User: The target is an acylglycerol kinase family protein from Parageobacillus toebii.

Target sequence: MKLYFIVNPAAKNGRCKKVWKRLEKVLRQKHISYEVFFTEKQGDGKRIARQIIESTSETAAIIAIGGNGTVHEIANGVFPFKHGIVGNIPAGTGNDFSRGIRIPNHPRK

Starting nanobody, numbered sequentially: QVQLVESGGGLVQAEGSLRLSCLVSGDVLFTSLLGWYRQAPGKQREFVARIILETITEYADSVRGRFTISKDNSKKTLYLQMGSLQPEDTAVYYCRLQYDDSYWGQGTQVTVSS

Computed backbone of the complex, before any changes:
């Protein structure tokens, strides 16, 4: 499974950028492989998510950091591909990212 | 500290070729959102090409078919192969890394003579 983040750094008055900076430190400390993309405008989340899901046949976890609009754009970019898992990390997430990750619309097994 | 350093610009005849390079250094991942922009005198900076992941490329219509973007992850270097150059391609070319902020190089001048 490959891990991707789509971050709106301006979202939630800049809090999403700060969430990403804290998360990136944890990912690097734990030697977790990931890719990250930053949005600039409306529609970027959908475009980037579509490009990700078309670039690989492996299961891709695509995690939003940017609020509900970003999550919805990513979901629209992944649909109808079955190998995409969409999740999000809320802006209020502290340093415990394992409990802060949400996967809306993911079929729970 | 993040630095982007372009090289490979210069003076070239119309229909000629140039290869631009951009070395990315600093405490960032060499991410998939790397691109080239250009600014001709008296004009706004415009998009030229970008590469996403290893294989997904996008080009401005004015350069599609003539320019090729690529990167070398081991050298942390982004490339722009420019072919069939025309005088209207004359501009300062900028490397961009879109990360938690936008990082820009200082630019390299490309001048295409007729």
């Amino acid at each position: 499974m490959k891990l991707y983040f789509i971050v709106n750094p301006a979202a939630k008055n800049g809090r999403c950028k700060k969430v990403w900076k804290r998360l990136e430190k944890v990912l690097r400390q734990k030697h977790i492989s990931y890719e990250v993309f930053f949005t600039e405008k409306q529609g970027d989340g959908k475009r980037i998510a579509r490009q990700i899901i078309e670039s690989t046949s492996e299961t891709a976890a695509i995690i939003a950091i940017g609020g509900n609009g970003t999550v919805h754009e990513i979901a629209n970019g992944v649909f109808p591909f079955k190998h995409g898992i969409v999740g999000n990390i809320p802006a209020g997430t502290g340093n415990d990212f394992s409990r802060g990750i949400r996967i809306p619309n993911h079929p729970r097994k | 500290q993040v630095q982007l350093v372009e090289s490979g610009g210069g003076l070239v005849q119309a229909e000629g070729s140039l290869r631009l390079s951009c070395l990315v250094s600093g405490d960032v991942l060499f991410t998939s959102l790397l691109g080239w922009y250009r600014q001709a005198p008296g004009k706004q900076r415009e998009f030229v090409a970008r590469i996403i992941l290893e294989t997904i490329t996008e080009y401005a219509d004015s350069v599609r078919g003539r320019f090729t973007i690529s990167k070398d992850n081991s050298k942390k270097t982004l490339y722009l192969q420019m072919g069939s150059l025309q005088p209207e391609d004359t501009a300062v070319y900028y490397c961009r890394l879109q990360y938690d902020d936008s990082y820009w190089g200082q630019g390299t001048q490309v001048t295409v003579s007729s």

Advisor: All structures and binding outcomes here are computational predictions, and none has been measured.

User: The first trial makes Y99F and D101S in the binder's CDR3. Tyr99 hydrogen-bonds to the target's Glu24 and lies against Val36 and Phe38, while Asp101 forms a salt bridge with its Lys17. True or false: this variant is predicted to bind less tightly than the starting design, our baseline.

Advisor: True, it is predicted to bind far less tightly, and it has no reliable pose. Phenylalanine lacks the hydroxyl for Glu24 and serine lacks the charge for Lys17, so either loss could be responsible. Neither mutation is kept.

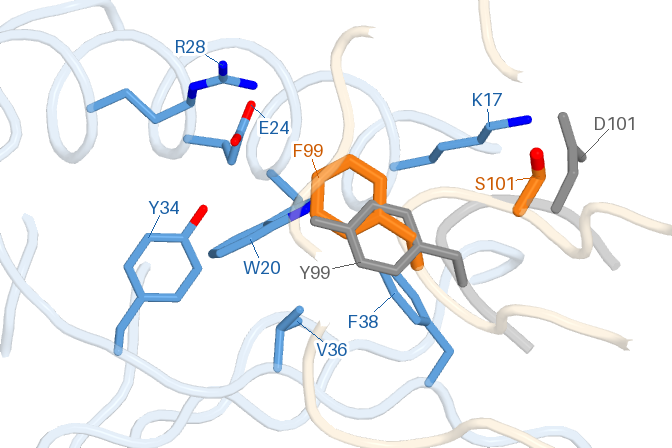
Y99F and D101S, with old side chains in gray, new ones in orange and target residues, including Lys17, Glu24 and Phe38, in blue. These views use one predicted model apiece and draw its polar contacts as dashes; the text counts only contacts that most of the models share.

User: Thr31 in CDR1 has no consistent contact with the target. In which direction does T31S push predicted binding?

Advisor: It stays about where it is. Ser31 hydrogen-bonds to the target's Glu35, and the binder's Asp100 now rests against Lys17. An exposed hydrogen bond may add little because it replaces bonds to water. The baseline keeps Thr31.

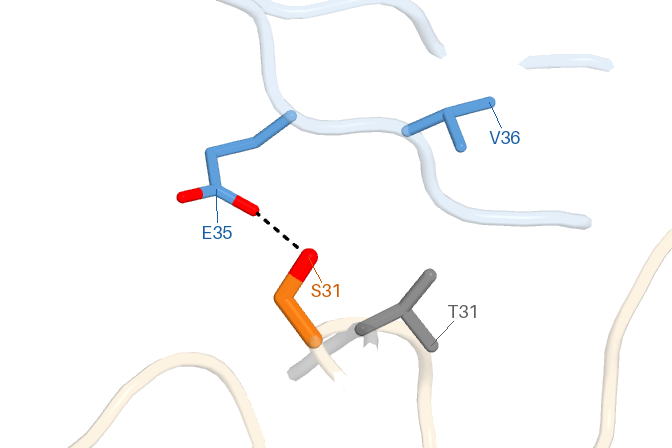
T31S beside the target's Glu35 and Val36.

User: Y99R and D101E alter the residues that bond to the target's Glu24 and Lys17. Would this variant be expected to bind less well than the baseline?

Advisor: Yes, weaker binding is predicted, with an uncertain pose. Both charges look complementary, but arginine may fit Val36 and Phe38 less well than a ring does, and glutamate may reach too far. The pair is dropped without showing which matters.

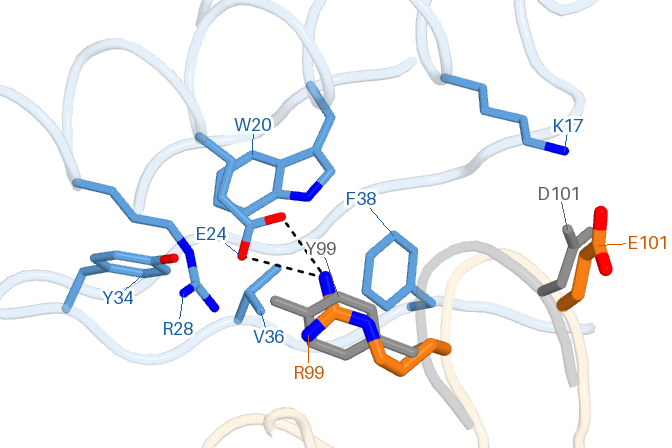
Y99R and D101E near the target's Lys17, Glu24, Val36 and Phe38.

User: Glu58 in CDR2 pairs with the target's Arg47 and hydrogen-bonds to Gln51, and Asp101 pairs with Lys17. Is predicted binding preserved with E58D and D101W?

Advisor: No, it's greatly reduced, and the binder cannot be placed reliably. Aspartate may fall short of Arg47, while tryptophan replaces a charge with bulk. Either could hurt, and both are discarded.

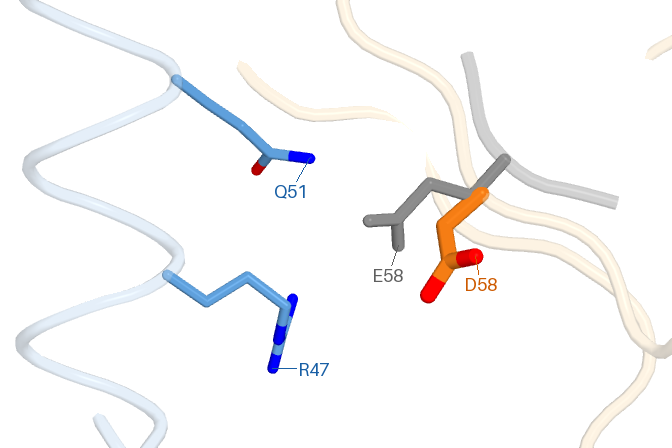
E58D with the target's Arg47 and Gln51.

User: Gln98 in CDR3 hydrogen-bonds to the backbone of the target's Phe38 and leans on Glu40. Does Q98L compromise predicted recognition?

Advisor: Yes, recognition is compromised and the pose is doubtful. Leucine's side chain cannot make that hydrogen bond, and in this setting it apparently gains too little in return. The baseline stands.

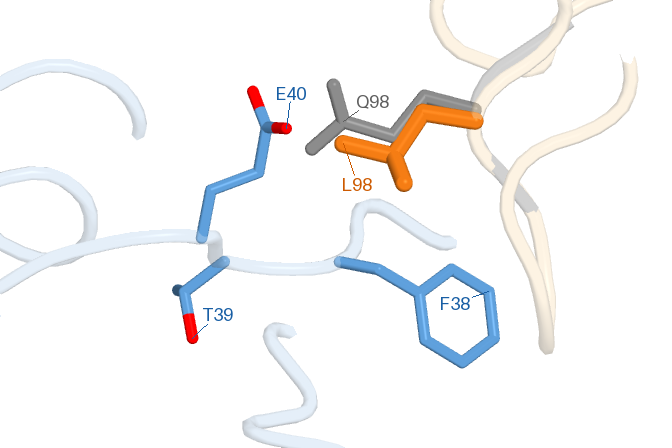
Q98L next to the target's Phe38, Thr39 and Glu40.

User: Now Y99F comes with D100Y. Tyr99 bonds to the target's Glu24, and Asp100 pairs with Lys21 and touches Phe38. What's the predicted effect on binding?

Advisor: Negative, and strongly so. No dependable pose emerges. The variant gives up the groups that bond to Glu24 and Lys21, and a second ring may crowd the loop. Both trials containing Y99F fare very poorly, though neither isolates it. This pair is set aside.

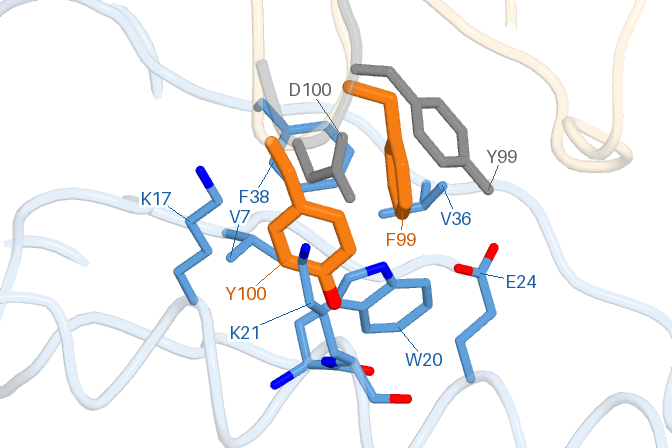
Y99F and D100Y laid onto the earlier design's pose, near the target's Trp20, Lys21, Glu24 and Phe38.

User: E58Q and D100Y replace the acids that pair with the target's Arg47 and Lys21. True or false: the variant is expected to bind less tightly than the baseline.

Advisor: True, and its placement is unreliable. Glutamine keeps glutamate's length without its charge, and tyrosine is much larger than aspartate. Lost attraction or crowding could explain the result. Neither carries forward.

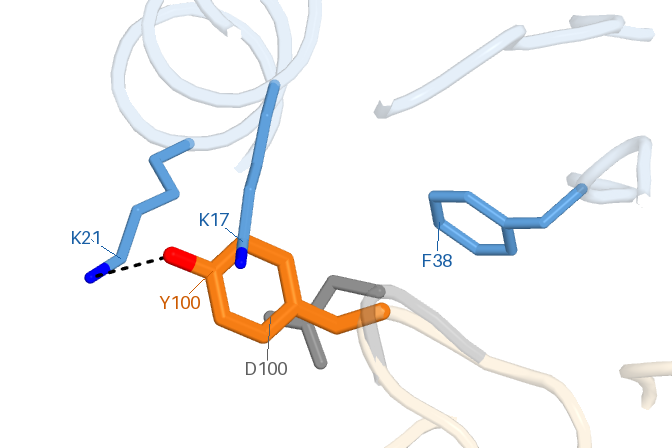
D100Y among the target's Lys17, Lys21 and Phe38.

User: Arg96 in CDR3 forms a salt bridge with the target's Glu40. Which way does R96K move predicted binding?

Advisor: Upward. Lys96 keeps the bridge, and the binder's Ser102 adds a hydrogen bond to Glu40. The binder's Thr31 and Asp100 settle against Glu35 and Lys17, although Asp101 loses its bridge to Lys17. The slimmer lysine may let its neighbors seat better. R96K joins the baseline.

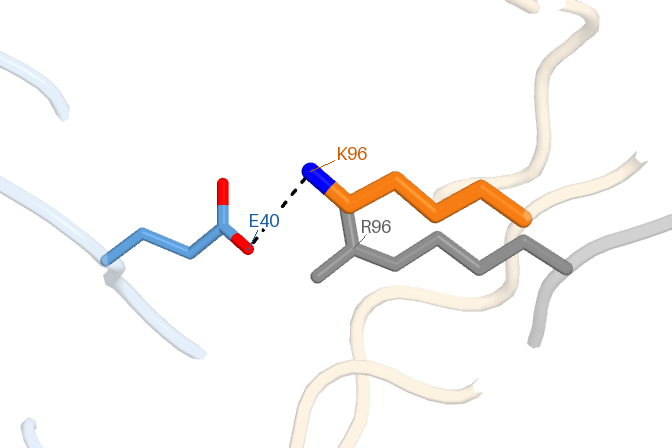
R96K facing the target's Glu40.

User: Consider I56Q with Q98D. Ile56 in CDR2 rests against the target's Gln51 and Ser55 in the starting design, and Gln98 bonds to the Phe38 backbone. Is this variant predicted to bind less well than the new baseline?

Advisor: Yes, much weaker binding is expected, with no trustworthy pose. Glutamine makes a nonpolar contact polar, while aspartate puts negative charge near the target's Glu40. Either may contribute, and neither stays.

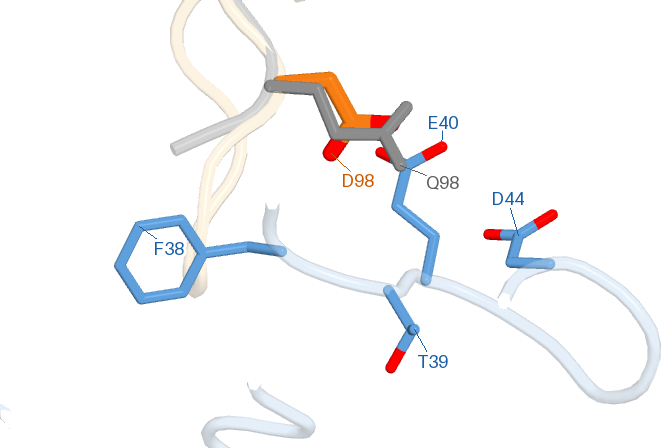
Q98D laid onto the earlier design's pose, near the target's Phe38, Glu40 and Asp44.

User: In this baseline, Glu58 still pairs with the target's Arg47. Does predicted binding survive E58Y?

Advisor: No, it falls sharply and the pose becomes uncertain. This single mutation suggests that a bulky, neutral ring is a poor substitute for an acid facing a basic patch. Glu58 remains.

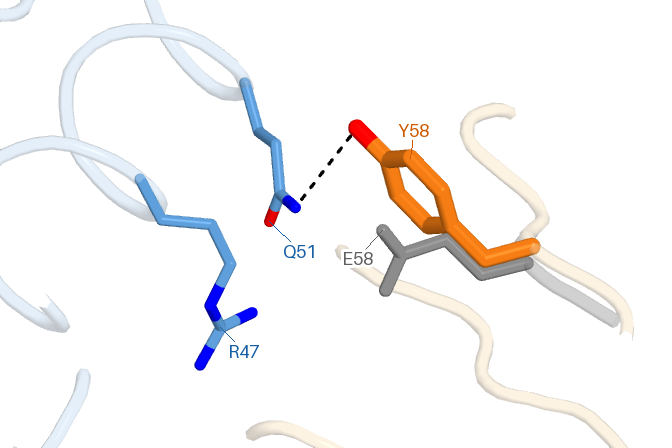
E58Y near the target's Arg47 and Gln51.

User: Q98Y replaces the glutamine that bonds to the target's Phe38 backbone and touches Glu40. Is recognition predicted to suffer?

Advisor: Yes, severely, and no clear pose is found. Tyrosine can donate a hydrogen bond, but its rigid ring probably cannot fit this close to the target's strand. It is not adopted.

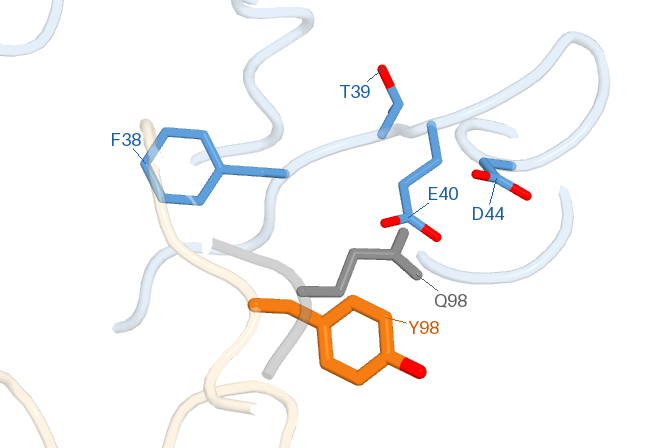
Q98Y beside the target's Phe38, Thr39, Glu40 and Asp44.

User: This trial combines Q98L and D100A. Gln98 holds the target's Phe38 backbone, while Asp100 pairs with Lys21 and touches Lys17 and Phe38. What's the predicted effect?

Advisor: Positive, by a large margin. The pose shifts, bringing Leu98 against the target's Pro9 and Phe38, with Ala100 tucked against Lys17, Lys21 and Phe38. The binder's Leu33 reaches Glu40, and its Arg50 bridges to Glu40 despite nearing the like-charged Lys41. Its Thr31 lets go of Glu35, and Ile52 of Phe37.

Q98L alone lowered predicted binding, so context seems to matter. A small residue at 100 may let leucine reach a nonpolar patch, but D100A is not tried alone and Lys96 is also present now. Both mutations enter the baseline.

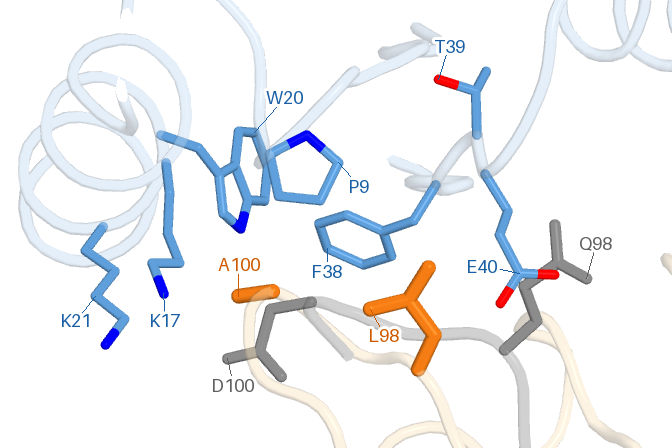
Q98L and D100A with the target's Pro9, Lys17, Lys21, Phe38 and Glu40.

User: Take E54R with Y99Q. Glu54 in CDR2 only grazes the target's Gln51, while Tyr99 bonds to Glu24 and covers Val36 and Phe38. True or false: predicted binding is weaker than the baseline's.

Advisor: True, it is predicted to be far weaker. Arg54 finds no lasting partner, Gln99 retains only Phe38, and the binder's Leu98 leaves Pro9. Losing the tyrosine is the likelier cause, given the vanished contacts, although arginine near the target's basic helix could contribute. Both are dropped.

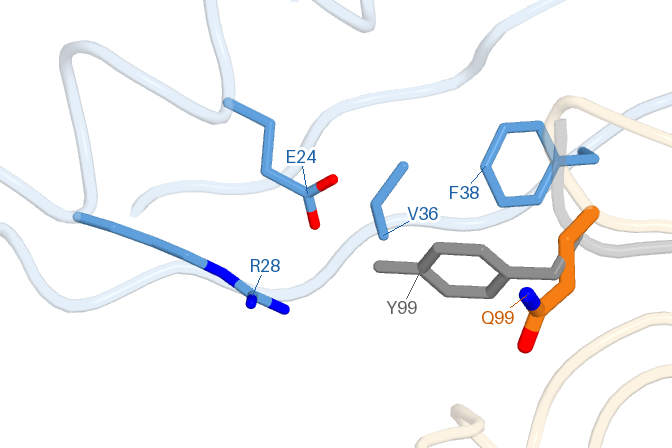
Y99Q near the target's Glu24, Val36 and Phe38.

User: Ser32 in CDR1 just brushes the target's Phe38. Would the S32H variant be expected to bind less well than the baseline?

Advisor: Yes, far weaker binding is predicted. His32 makes only glancing contact with the target's Val36, and Leu98 again loses Pro9. The ring may nudge the binder out of position, so a residue with little contact can still need to be small. Ser32 stays.

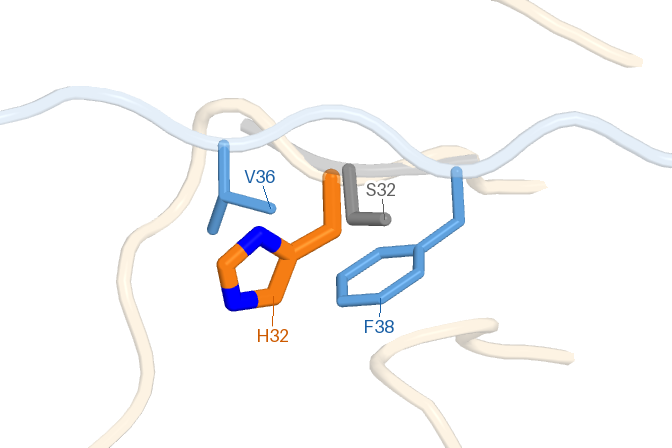
S32H beside the target's Val36 and Phe38.

User: Leu33 in CDR1 lies against the target's Glu40, and Glu54 skims Gln51. Is predicted binding preserved with L33T and E54P?

Advisor: Preserved and improved. Thr33 keeps the Glu40 contact and hydrogen-bonds to the Phe38 backbone, which Gln98 once held. Pro54 has no regular contact, but the binder's Thr55 now meets Gln51, while Leu53 leaves Ile48 and Ile56 leaves Gln51. The new hydrogen bond may help, as may proline's stiffening of CDR2, and the two cannot be separated. Both join the baseline.

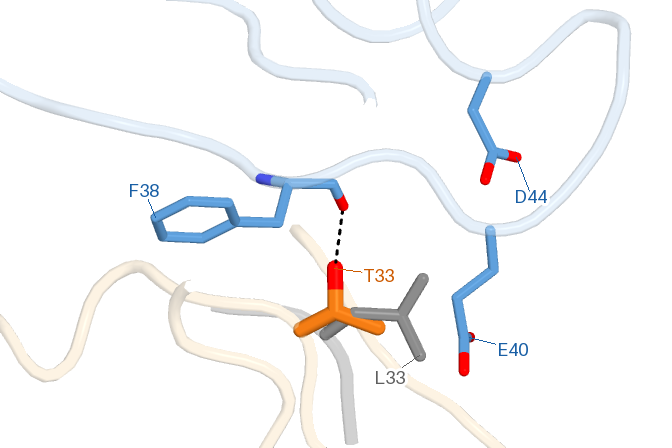
L33T with the target's Phe38, Glu40 and Asp44.

User: Ile56 now sits against the target's Arg47 and Ile48, and Ala100 against Lys17, Lys21 and Phe38. Do I56W and A100V compromise predicted recognition?

Advisor: Yes, heavily. Trp56 touches Arg47 and Gln51 but not Ile48, and Val100 keeps alanine's partners. The binder's Thr55 no longer nestles against Gln51, nor Tyr99 against Glu24. Added bulk at either site may pry neighbors away, so the baseline is unchanged.

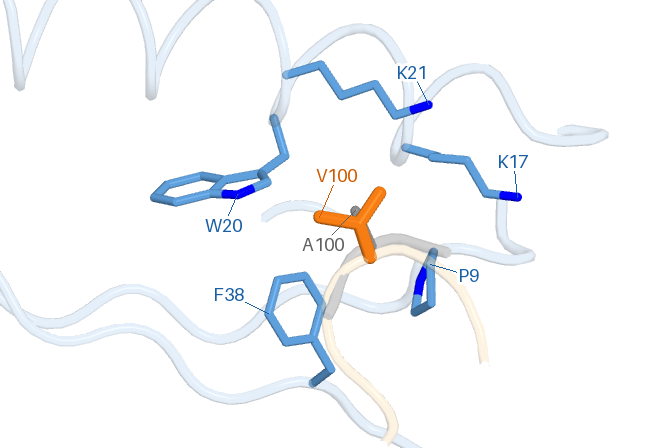
A100V among the target's Pro9, Lys17, Trp20, Lys21 and Phe38.

User: Which design comes out best overall?

Advisor: The one carrying L33T, E54P, R96K, Q98L and D100A. It is predicted to bind far better than the start, with a confidently modelled interface.

Final sequence: QVQLVESGGGLVQAEGSLRLSCLVSGDVLFTSTLGWYRQAPGKQREFVARIILPTITEYADSVRGRFTISKDNSKKTLYLQMGSLQPEDTAVYYCKLLYADSYWGQGTQVTVSS

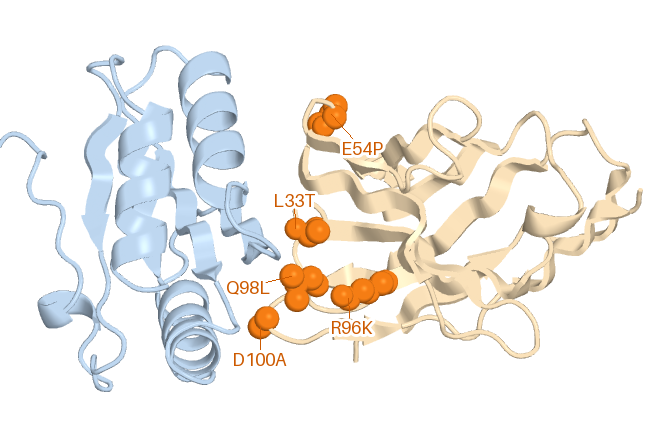
The final complex, with the target in pale blue, the binder in pale orange and side chains that differ from the start as orange spheres.

User: What does this target want from a binder?

Advisor: The predictions favor a close fit around the target's Val36, Phe37 and Phe38. The binder's Thr31 and Thr33 hydrogen-bond to that strand's backbone, and its nonpolar Ile52 and Leu53 cover Phe37. Around Phe38, the favored arrangement is leucine at 98 together with a small alanine at 100, flanking Tyr99, which also bonds to Glu24. Every variant replacing that tyrosine fares worse, though always with a second mutation.

Complementary charges surround this core. The binder's Lys96 and Arg50 meet the target's Glu40, and Arg50 also meets Asp44. Its Asp27 pairs with Arg28, Glu58 with Lys41 in the final pose, and Asp101 with Lys17 and Lys21.

The predictions argue against rings at binder positions 32, 58 and 98, and less directly against added bulk at 56 and 100. They also caution against judging a mutation in just one setting, since Leu98 loses ground alone yet belongs to the best design.